# Side-chain swaps in a minibinder against a TPR protein

The target is a TPR repeats containing protein from Verrucomicrobiota.

Target sequence: MESKMEFYELGNEALAVGELEKARFYYEKSVECDPSYFEGWQALAMAYYKLGEYEKAVNANKKAIELRPNDSMVWTSLSLAYIRMGNKIEAEKASLRARILSWKNKS

Starting binder sequence: SPPKSIEELRRAAAALQGTAVVAIEALRAMGSPAASPEEKAEIKELLREVLESGEFTYDPEAFRRRKLEFTEEEAREDWELLRDYLAQ

In silico complex, binder last:
């Protein structure tokens, strides 16, 4: 198992038992091992969000978007983080993009 | 702000306020909980007509009047995605 995936799984284990700070730490290690690891960035964004670190959640979601710009879920996550920061303008733009992308899955 | 009615969207297209803002307003209106499924279907058809029959045109004042702070690049990216999904 690659180090990025090993850290990702350790983060998942920590999350499952409610250890958010530990989960964040492992997800940070995961993306440090491989900055192109989409699942690591997505999980890190969620961990930052749950911890109330919304600016960091925005940054992590943006990295995930760079890797998979057509994933509607990461655009939704970005919108939620912007909402928590009170940035309604950027939240709406992200939400509308997520809506378009969700139509792709209905083919 | 409240969702646009179909007649308001048709008037905006007829006034040539730019196809980009009509598409974004239609997209916004389709997410409204106030719109019935029938209304959403009609808005989606209008959106398809705009995307298929019109070229991308961007009027920043039209966006500003609707409190939609999209840059031209952002609006174009959404426009192109919408065409990929709704225009054949």
């Amino acid at each position: 198992m690659e180090s990025k995936m090993e850290f990702y799984e350790l983060g998942n284990e920590a999350l499952a038992v409610g250890e958010l700070e530990k989960a964040r730490f492992y997800y940070e290690k995961s993306v440090e091992c491989d900055p192109s690891y989409f699942e690591g960035w997505q999980a890190l964004a969620m961990a930052y969000y749950k911890l109330g670190e919304y600016e960091k959640a925005v940054n992590a979601n943006k990295k995930a978007i760079e890797l998979r710009p057509n994933d509607s879920m990461v655009w939704t996550s970005l919108s939620l983080a912007y909402i928590r920061m009170g940035n309604k303008i950027e939240a709406e733009k992200a939400s509308l993009r997520a809506r378009i992308l969700s139509w792709k899955n209905k083919s | 702000s409240p969702p646009k009615s179909i007649e308001e969207l048709r008037r905006a297209a007829a006034a040539l306020q730019g196809t980009a803002v009509v598409a974004i307003e239609a997209l916004r209106a389709m997410g409204s909980p106030a719109a019935s499924p029938e209304e959403k279907a009609e808005i989606k058809e209008l959106l398809r007509e705009v995307l298929e029959s019109g070229e991308f045109t961007y009027d920043p004042e039209a966006f500003r009047r609707r409190k939609l702070e999209f840059t031209e690049e952002e609006a174009r990216e959404d426009w192109e995605l919408l065409r990929d999904y709704l225009a054949q």

All structures and changes in binding described here are computed predictions, not laboratory measurements.

1. The starting binder is the first baseline, and the swap is L81Q. In binder helix 5, L81 lies against the target's R97 and L101. By the model, the variant is far less likely to bind. It has no reliably placed complex, so the glutamine's contacts are unknown. A polar amide is probably a poor substitute for leucine beside a target leucine and the hydrocarbon stem of an arginine.

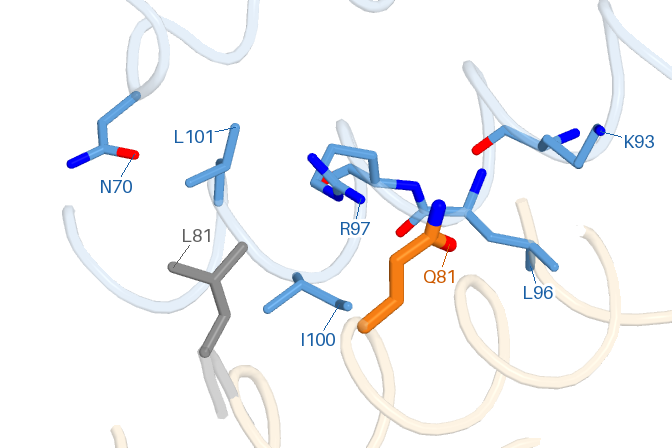
L81Q laid onto the baseline pose near target R97 and L101, with the old side chain gray, the new one orange and target residues blue. These views use one predicted model apiece and draw its polar contacts as dashes; a bond that most other predictions lack is treated as absent in the text.

2. R28E reverses a charge in binder helix 2, where R28 forms a salt bridge with the target's E92. The model finds binding much less likely and settles on no dependable arrangement of the chains. The likely reason is electrostatic: glutamate removes an attractive pair and would bring two negative charges together.

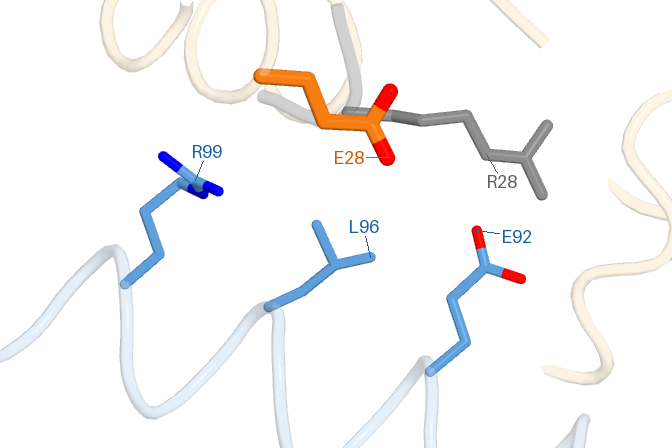
R28E, shown with target E92, L96 and R99.

3. F70P replaces a binder loop residue that rests on the target's K93 and L96. Predicted binding becomes far less likely, and the binder's position is uncertain. Proline cannot cover the surface that a phenyl ring does, and it also restricts the backbone, so either lost packing or a reshaped loop could be responsible.

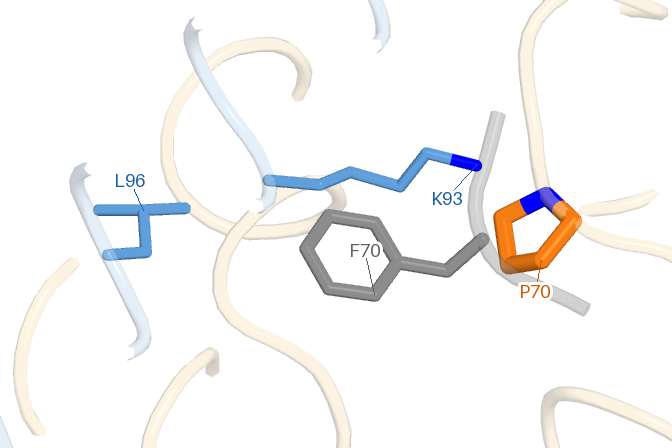
F70P laid onto the baseline pose beside target K93 and L96.

4. L27A shortens a side chain in binder helix 2. The leucine touches the target's L96, R99, I100 and W103 and makes a backbone hydrogen bond with R99. This variant is more likely to bind, by the model, and becomes the baseline. Alanine keeps only the W103 contact, but the binder's I24 and R28 now meet target L96, and its Q88 hydrogen-bonds to the backbone of target K104. A smaller residue may let the surrounding surfaces settle together: a side chain can touch many neighbors and still be too bulky.

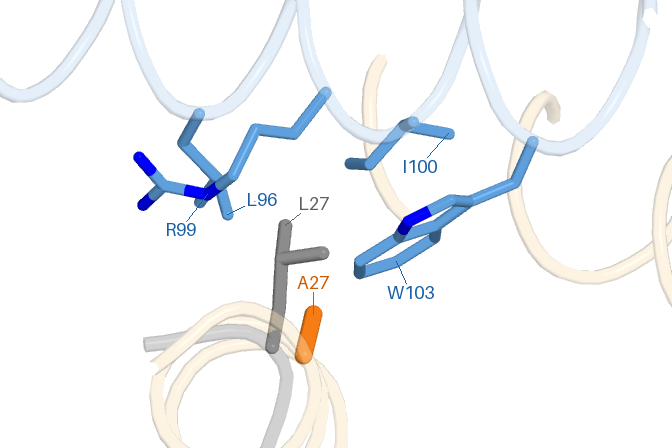
L27A among target L96, R99, I100 and W103.

5. E77V removes the salt bridge between E77, in binder helix 5, and the target's R97. The model rates the variant less likely to bind than the baseline, which stays. Valine still touches R97, but binder A27 and L82 lose contact with target W103, and binder Q88 loses its hydrogen bond. Short, branched and poorly suited to helices, valine may offer too little packing to repay the lost charge pair.

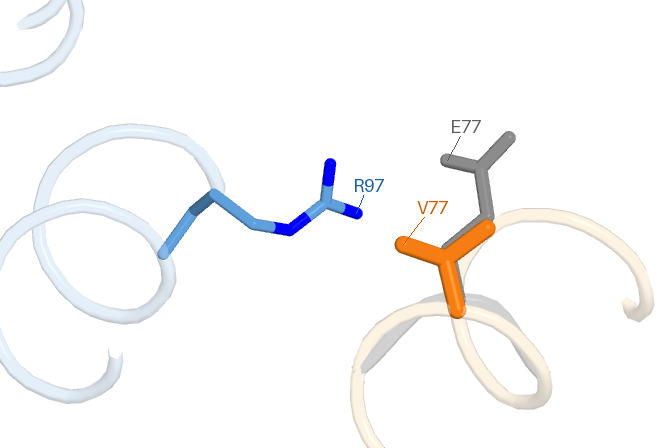
E77V beside target R97.

6. Y85F takes the hydroxyl off a tyrosine in binder helix 5 that lies against the target's W103 and K104. Binding is far less likely in the prediction, which yields no trustworthy pose. Since the ring is retained, the hydroxyl appears to matter, although the baseline contacts show no hydrogen bond that would explain so large an effect.

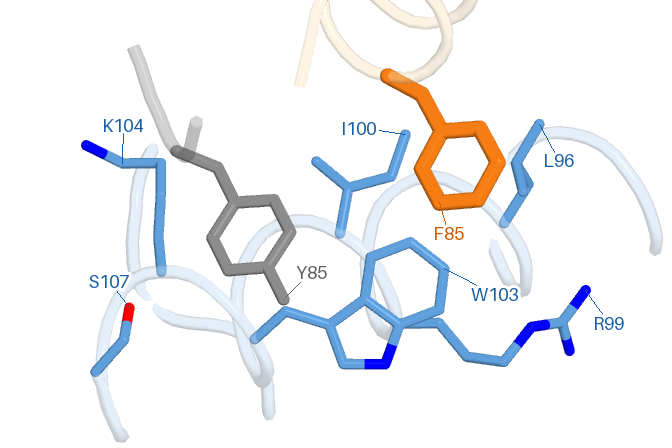
Y85F laid onto the baseline pose near target I100, W103, K104 and S107.

7. L82A trims a leucine in binder helix 5 that contacts the target's I100 and W103. The model judges this variant much less likely to bind and cannot place it with confidence. Alanine probably falls short of these nonpolar side chains and leaves a gap. The same swap that helps at binder position 27 is thus costly here.

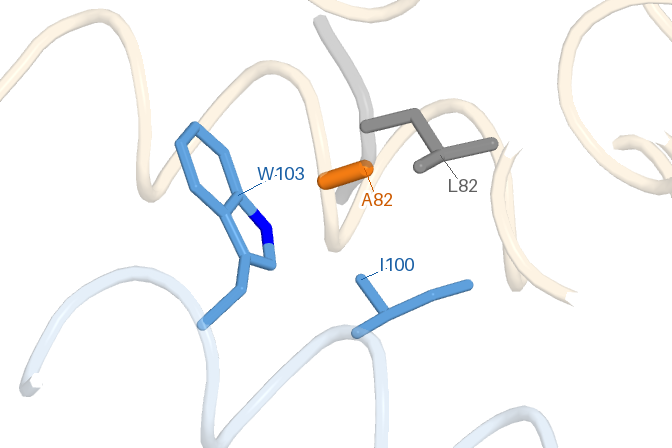
L82A with target I100 and W103.

8. M30R puts a charge in binder helix 2, where methionine leans on the target's W103. The computed result is a binder far less likely to bind, with no well-defined docking position. Arginine can stack on tryptophan in other settings, but this site seems to prefer a flexible, uncharged side chain, perhaps because partly burying a charge costs too much.

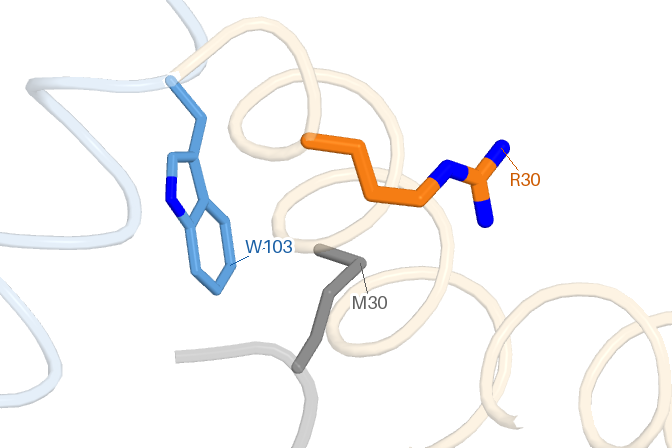
M30R laid onto the baseline pose next to target W103.

9. E77Y+D78Q neutralizes neighboring acids in binder helix 5. Both form salt bridges with the target's R97, and D78 also touches target I100. By the model, the pair makes binding far less likely, and the complex is too uncertain for new contacts to be read. Leaving R97 without either acidic partner is a plausible cause, though the swaps cannot be judged separately.

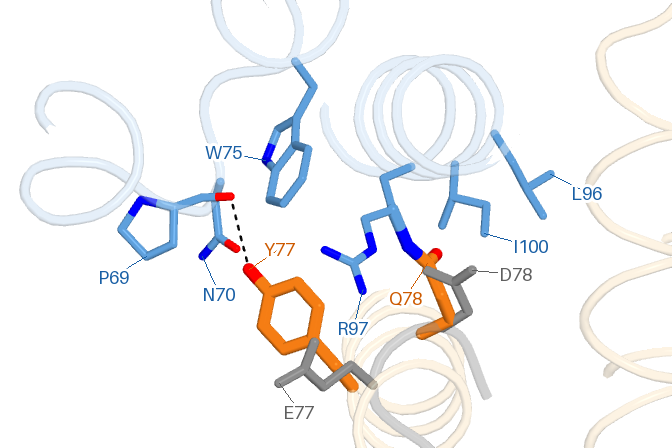
E77Y+D78Q, with target residues including N70, L96, R97 and I100.

10. D78Q+Y85E alters the binder aspartate that meets target R97 and I100, together with the tyrosine that meets target W103 and K104. This variant is also much less likely to bind, according to the model, and no reliable pose emerges. It gives up a charge pair at one site and an aromatic surface at another, and either loss might be enough.

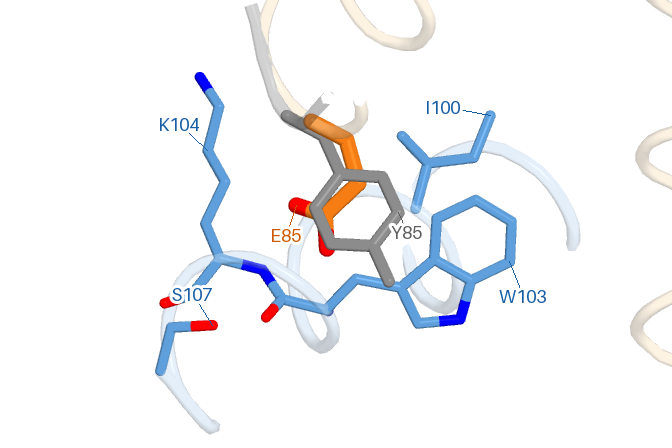
The Y85E swap near target I100, W103, K104 and S107.

11. G31Y adds a large ring to binder helix 2, where glycine only grazes the target's R99 and W103. The model makes binding far less likely. The tyrosine does lie against both target residues, but the hydrogen bond from binder Q88 to the backbone of target K104 disappears. The added bulk may shift how the binder sits, so that a local gain in contact spoils the wider fit.

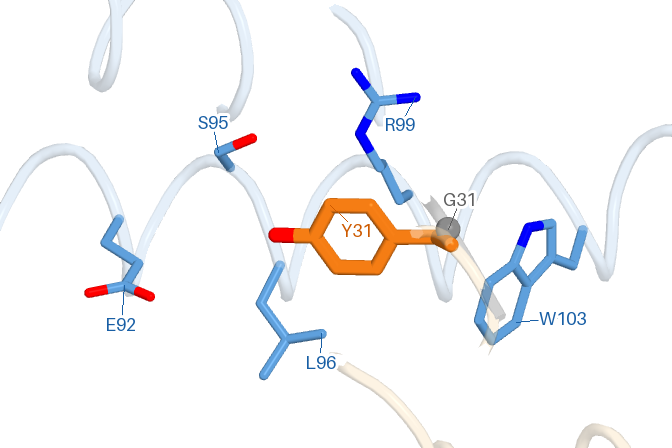
G31Y, with target residues including L96, R99 and W103.

12. K67G+E77I changes a binder loop lysine that has no lasting contact with the target, along with the glutamate paired with target R97. The variant is predicted to be more likely to bind, and both swaps enter the baseline. G67 makes no consistent contact either, while I77 rests against R97 and binder L81 ceases to touch that arginine. Isoleucine may cover the arginine's stem better than valine does, with binder D78 still supplying a salt bridge. Glycine might instead help the loop turn, so neither swap can take the credit alone.

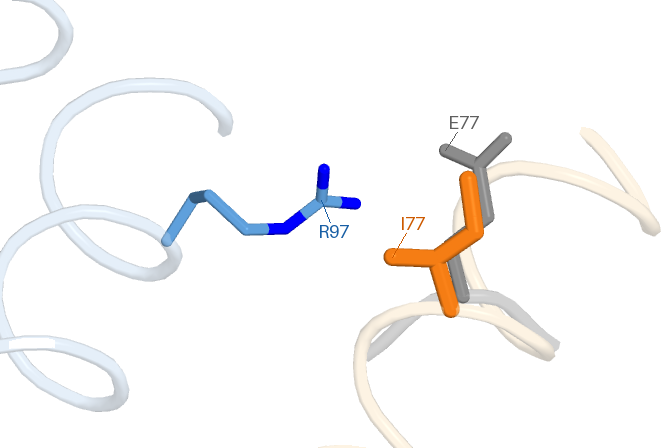
The E77I swap beside target R97.

13. L81F+L82I reshapes adjacent leucines in binder helix 5. In this baseline, L81 touches the target's L101 and K104, and L82 touches its I100 and W103. The model finds the variant far less likely to bind and gives it no firm placement. Both new residues are hydrophobic, which suggests a problem of shape, whether from the larger ring, the branch close to the backbone, or both.

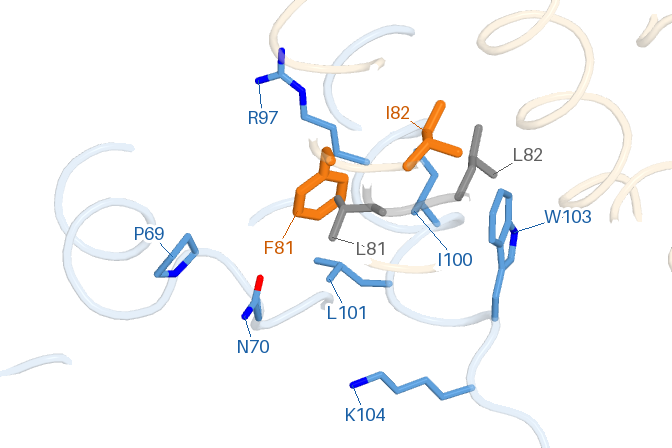
L81F+L82I, with target residues including I100, L101, W103 and K104.

14. E69W+D78V replaces two binder acids. E69, in a loop, touches target I89 and makes a backbone hydrogen bond with target K93, while D78 pairs with target R97 and touches I100. Binding is less likely, by the model. W69 preserves the loop's contacts, but V78 only brushes target L96, R97 and I100. Binder I24 and L81 lose their hold on target L96 and L101, respectively, and binder E74 loses a backbone hydrogen bond with R97. The missing salt bridge is a likely contributor, although the tryptophan's effect is not isolated.

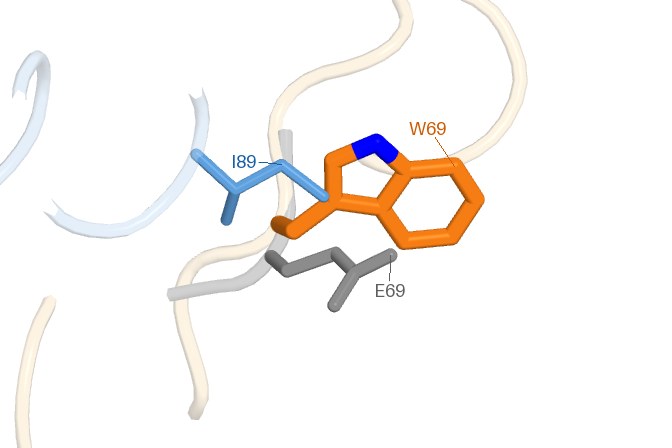
The E69W swap next to target I89.

15. A27I+L82F enlarges a residue in each of binder helices 2 and 5. A27 now makes only glancing contact with the target's L96 and W103, while L82 sits against its I100 and W103. The prediction is that this variant is much less likely to bind. Both I27 and F82 contact I100 and W103, so the larger side chains may crowd the same patch. That reading agrees with the earlier preference for alanine over leucine at position 27, but it does not divide the blame.

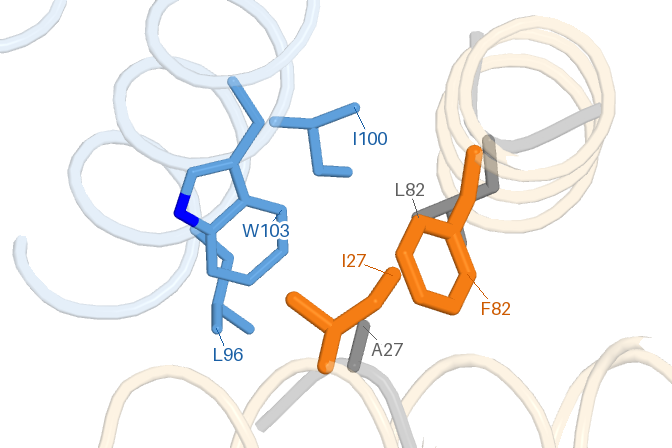
A27I+L82F around target L96, I100 and W103.

16. E69R+D78F swaps the binder loop glutamate that meets target I89 and K93, and the aspartate that meets target R97 and I100. The model rates the variant less likely to bind. R69 keeps the loop's contacts, and F78 lies across target L96, R97 and I100 without a salt bridge. Binder L81 gains contact with R97, and Q88 with target K104. However, binder I24 leaves L96, I77 leaves R97, and E74 loses its backbone hydrogen bond. Extra nonpolar contact seems not to replace the aspartate's charge, though R69 may share responsibility.

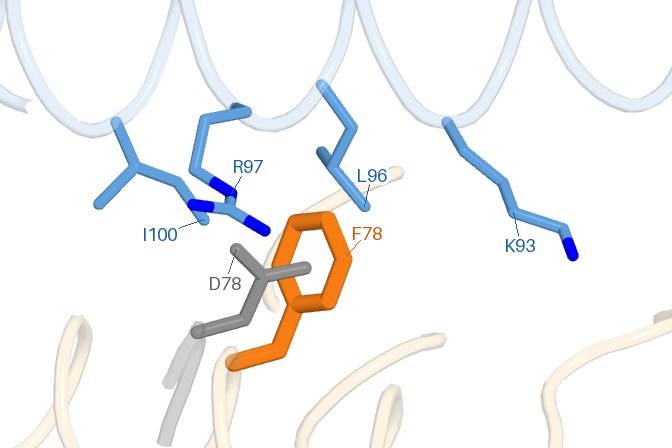
The D78F swap among target K93, L96, R97 and I100.

17. L16G removes a side chain from a binder loop that makes no persistent target contact at this position. By the model, the variant is more likely to bind, and it becomes the baseline. Glycine makes no regular contact either, so the interface does not explain the gain. An indirect effect on the loop's conformation is possible.

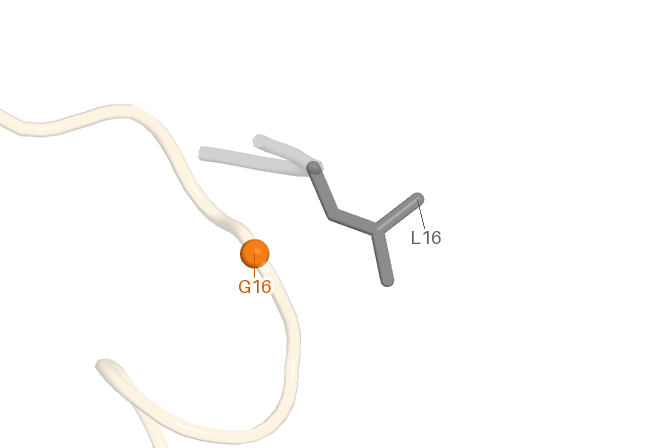
L16G, with no target residue close enough to be drawn.

The best design overall carries L16G+L27A+K67G+E77I. The model places it confidently on the target and finds it far more likely to bind than the starting binder.

Final binder sequence: SPPKSIEELRRAAAAGQGTAVVAIEAARAMGSPAASPEEKAEIKELLREVLESGEFTYDPEAFRRRGLEFTEEEARIDWELLRDYLAQ

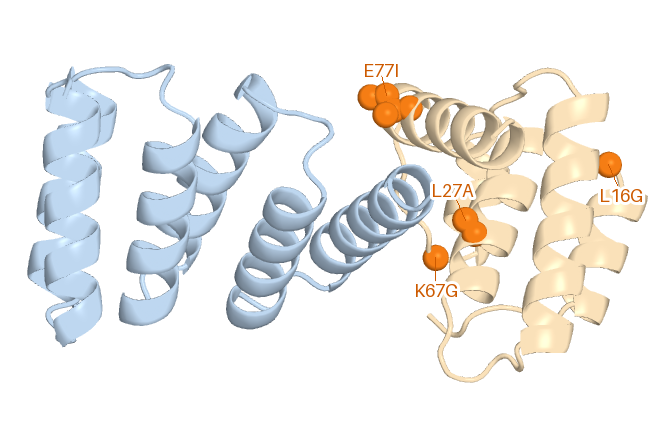
The final complex, with the target pale blue, the binder pale orange and the side chains that differ from the start as orange spheres.

The predictions favor a binder that covers the target's nonpolar L96, I100, L101 and W103 while pairing with the charges alongside them. In binder helix 2, this means nonpolar I24 against target L96, methionine at 30 against W103, and a positive R28 opposite E92. Positions 27 and 31 do best small. In the binder loop, F70 supplies a ring against target K93 and L96, while the contacts at position 69 survive very different side chains.

In binder helix 5, the favored pattern has acidic E74 and D78 facing target K93 and R97, leucines at 81 and 82, and tyrosine at 85 against target W103 and K104. Binder D84 and Q88 complete the contact with K104. Isoleucine at 77 is supported only in company with glycine at 67, and glycine at 16 helps for reasons the contacts do not reveal.

The predictions disfavor reversing the charge at binder position 28, arginine at 30, bulk at 27 or 31, proline at 70, valine at 77, and losing the hydroxyl at 85. Every variant that replaces D78, L81 or L82 also fares worse, although D78 is only ever changed alongside another residue. Greater size or hydrophobicity is not enough for this surface, where the model rewards side chains that match the available space and charge.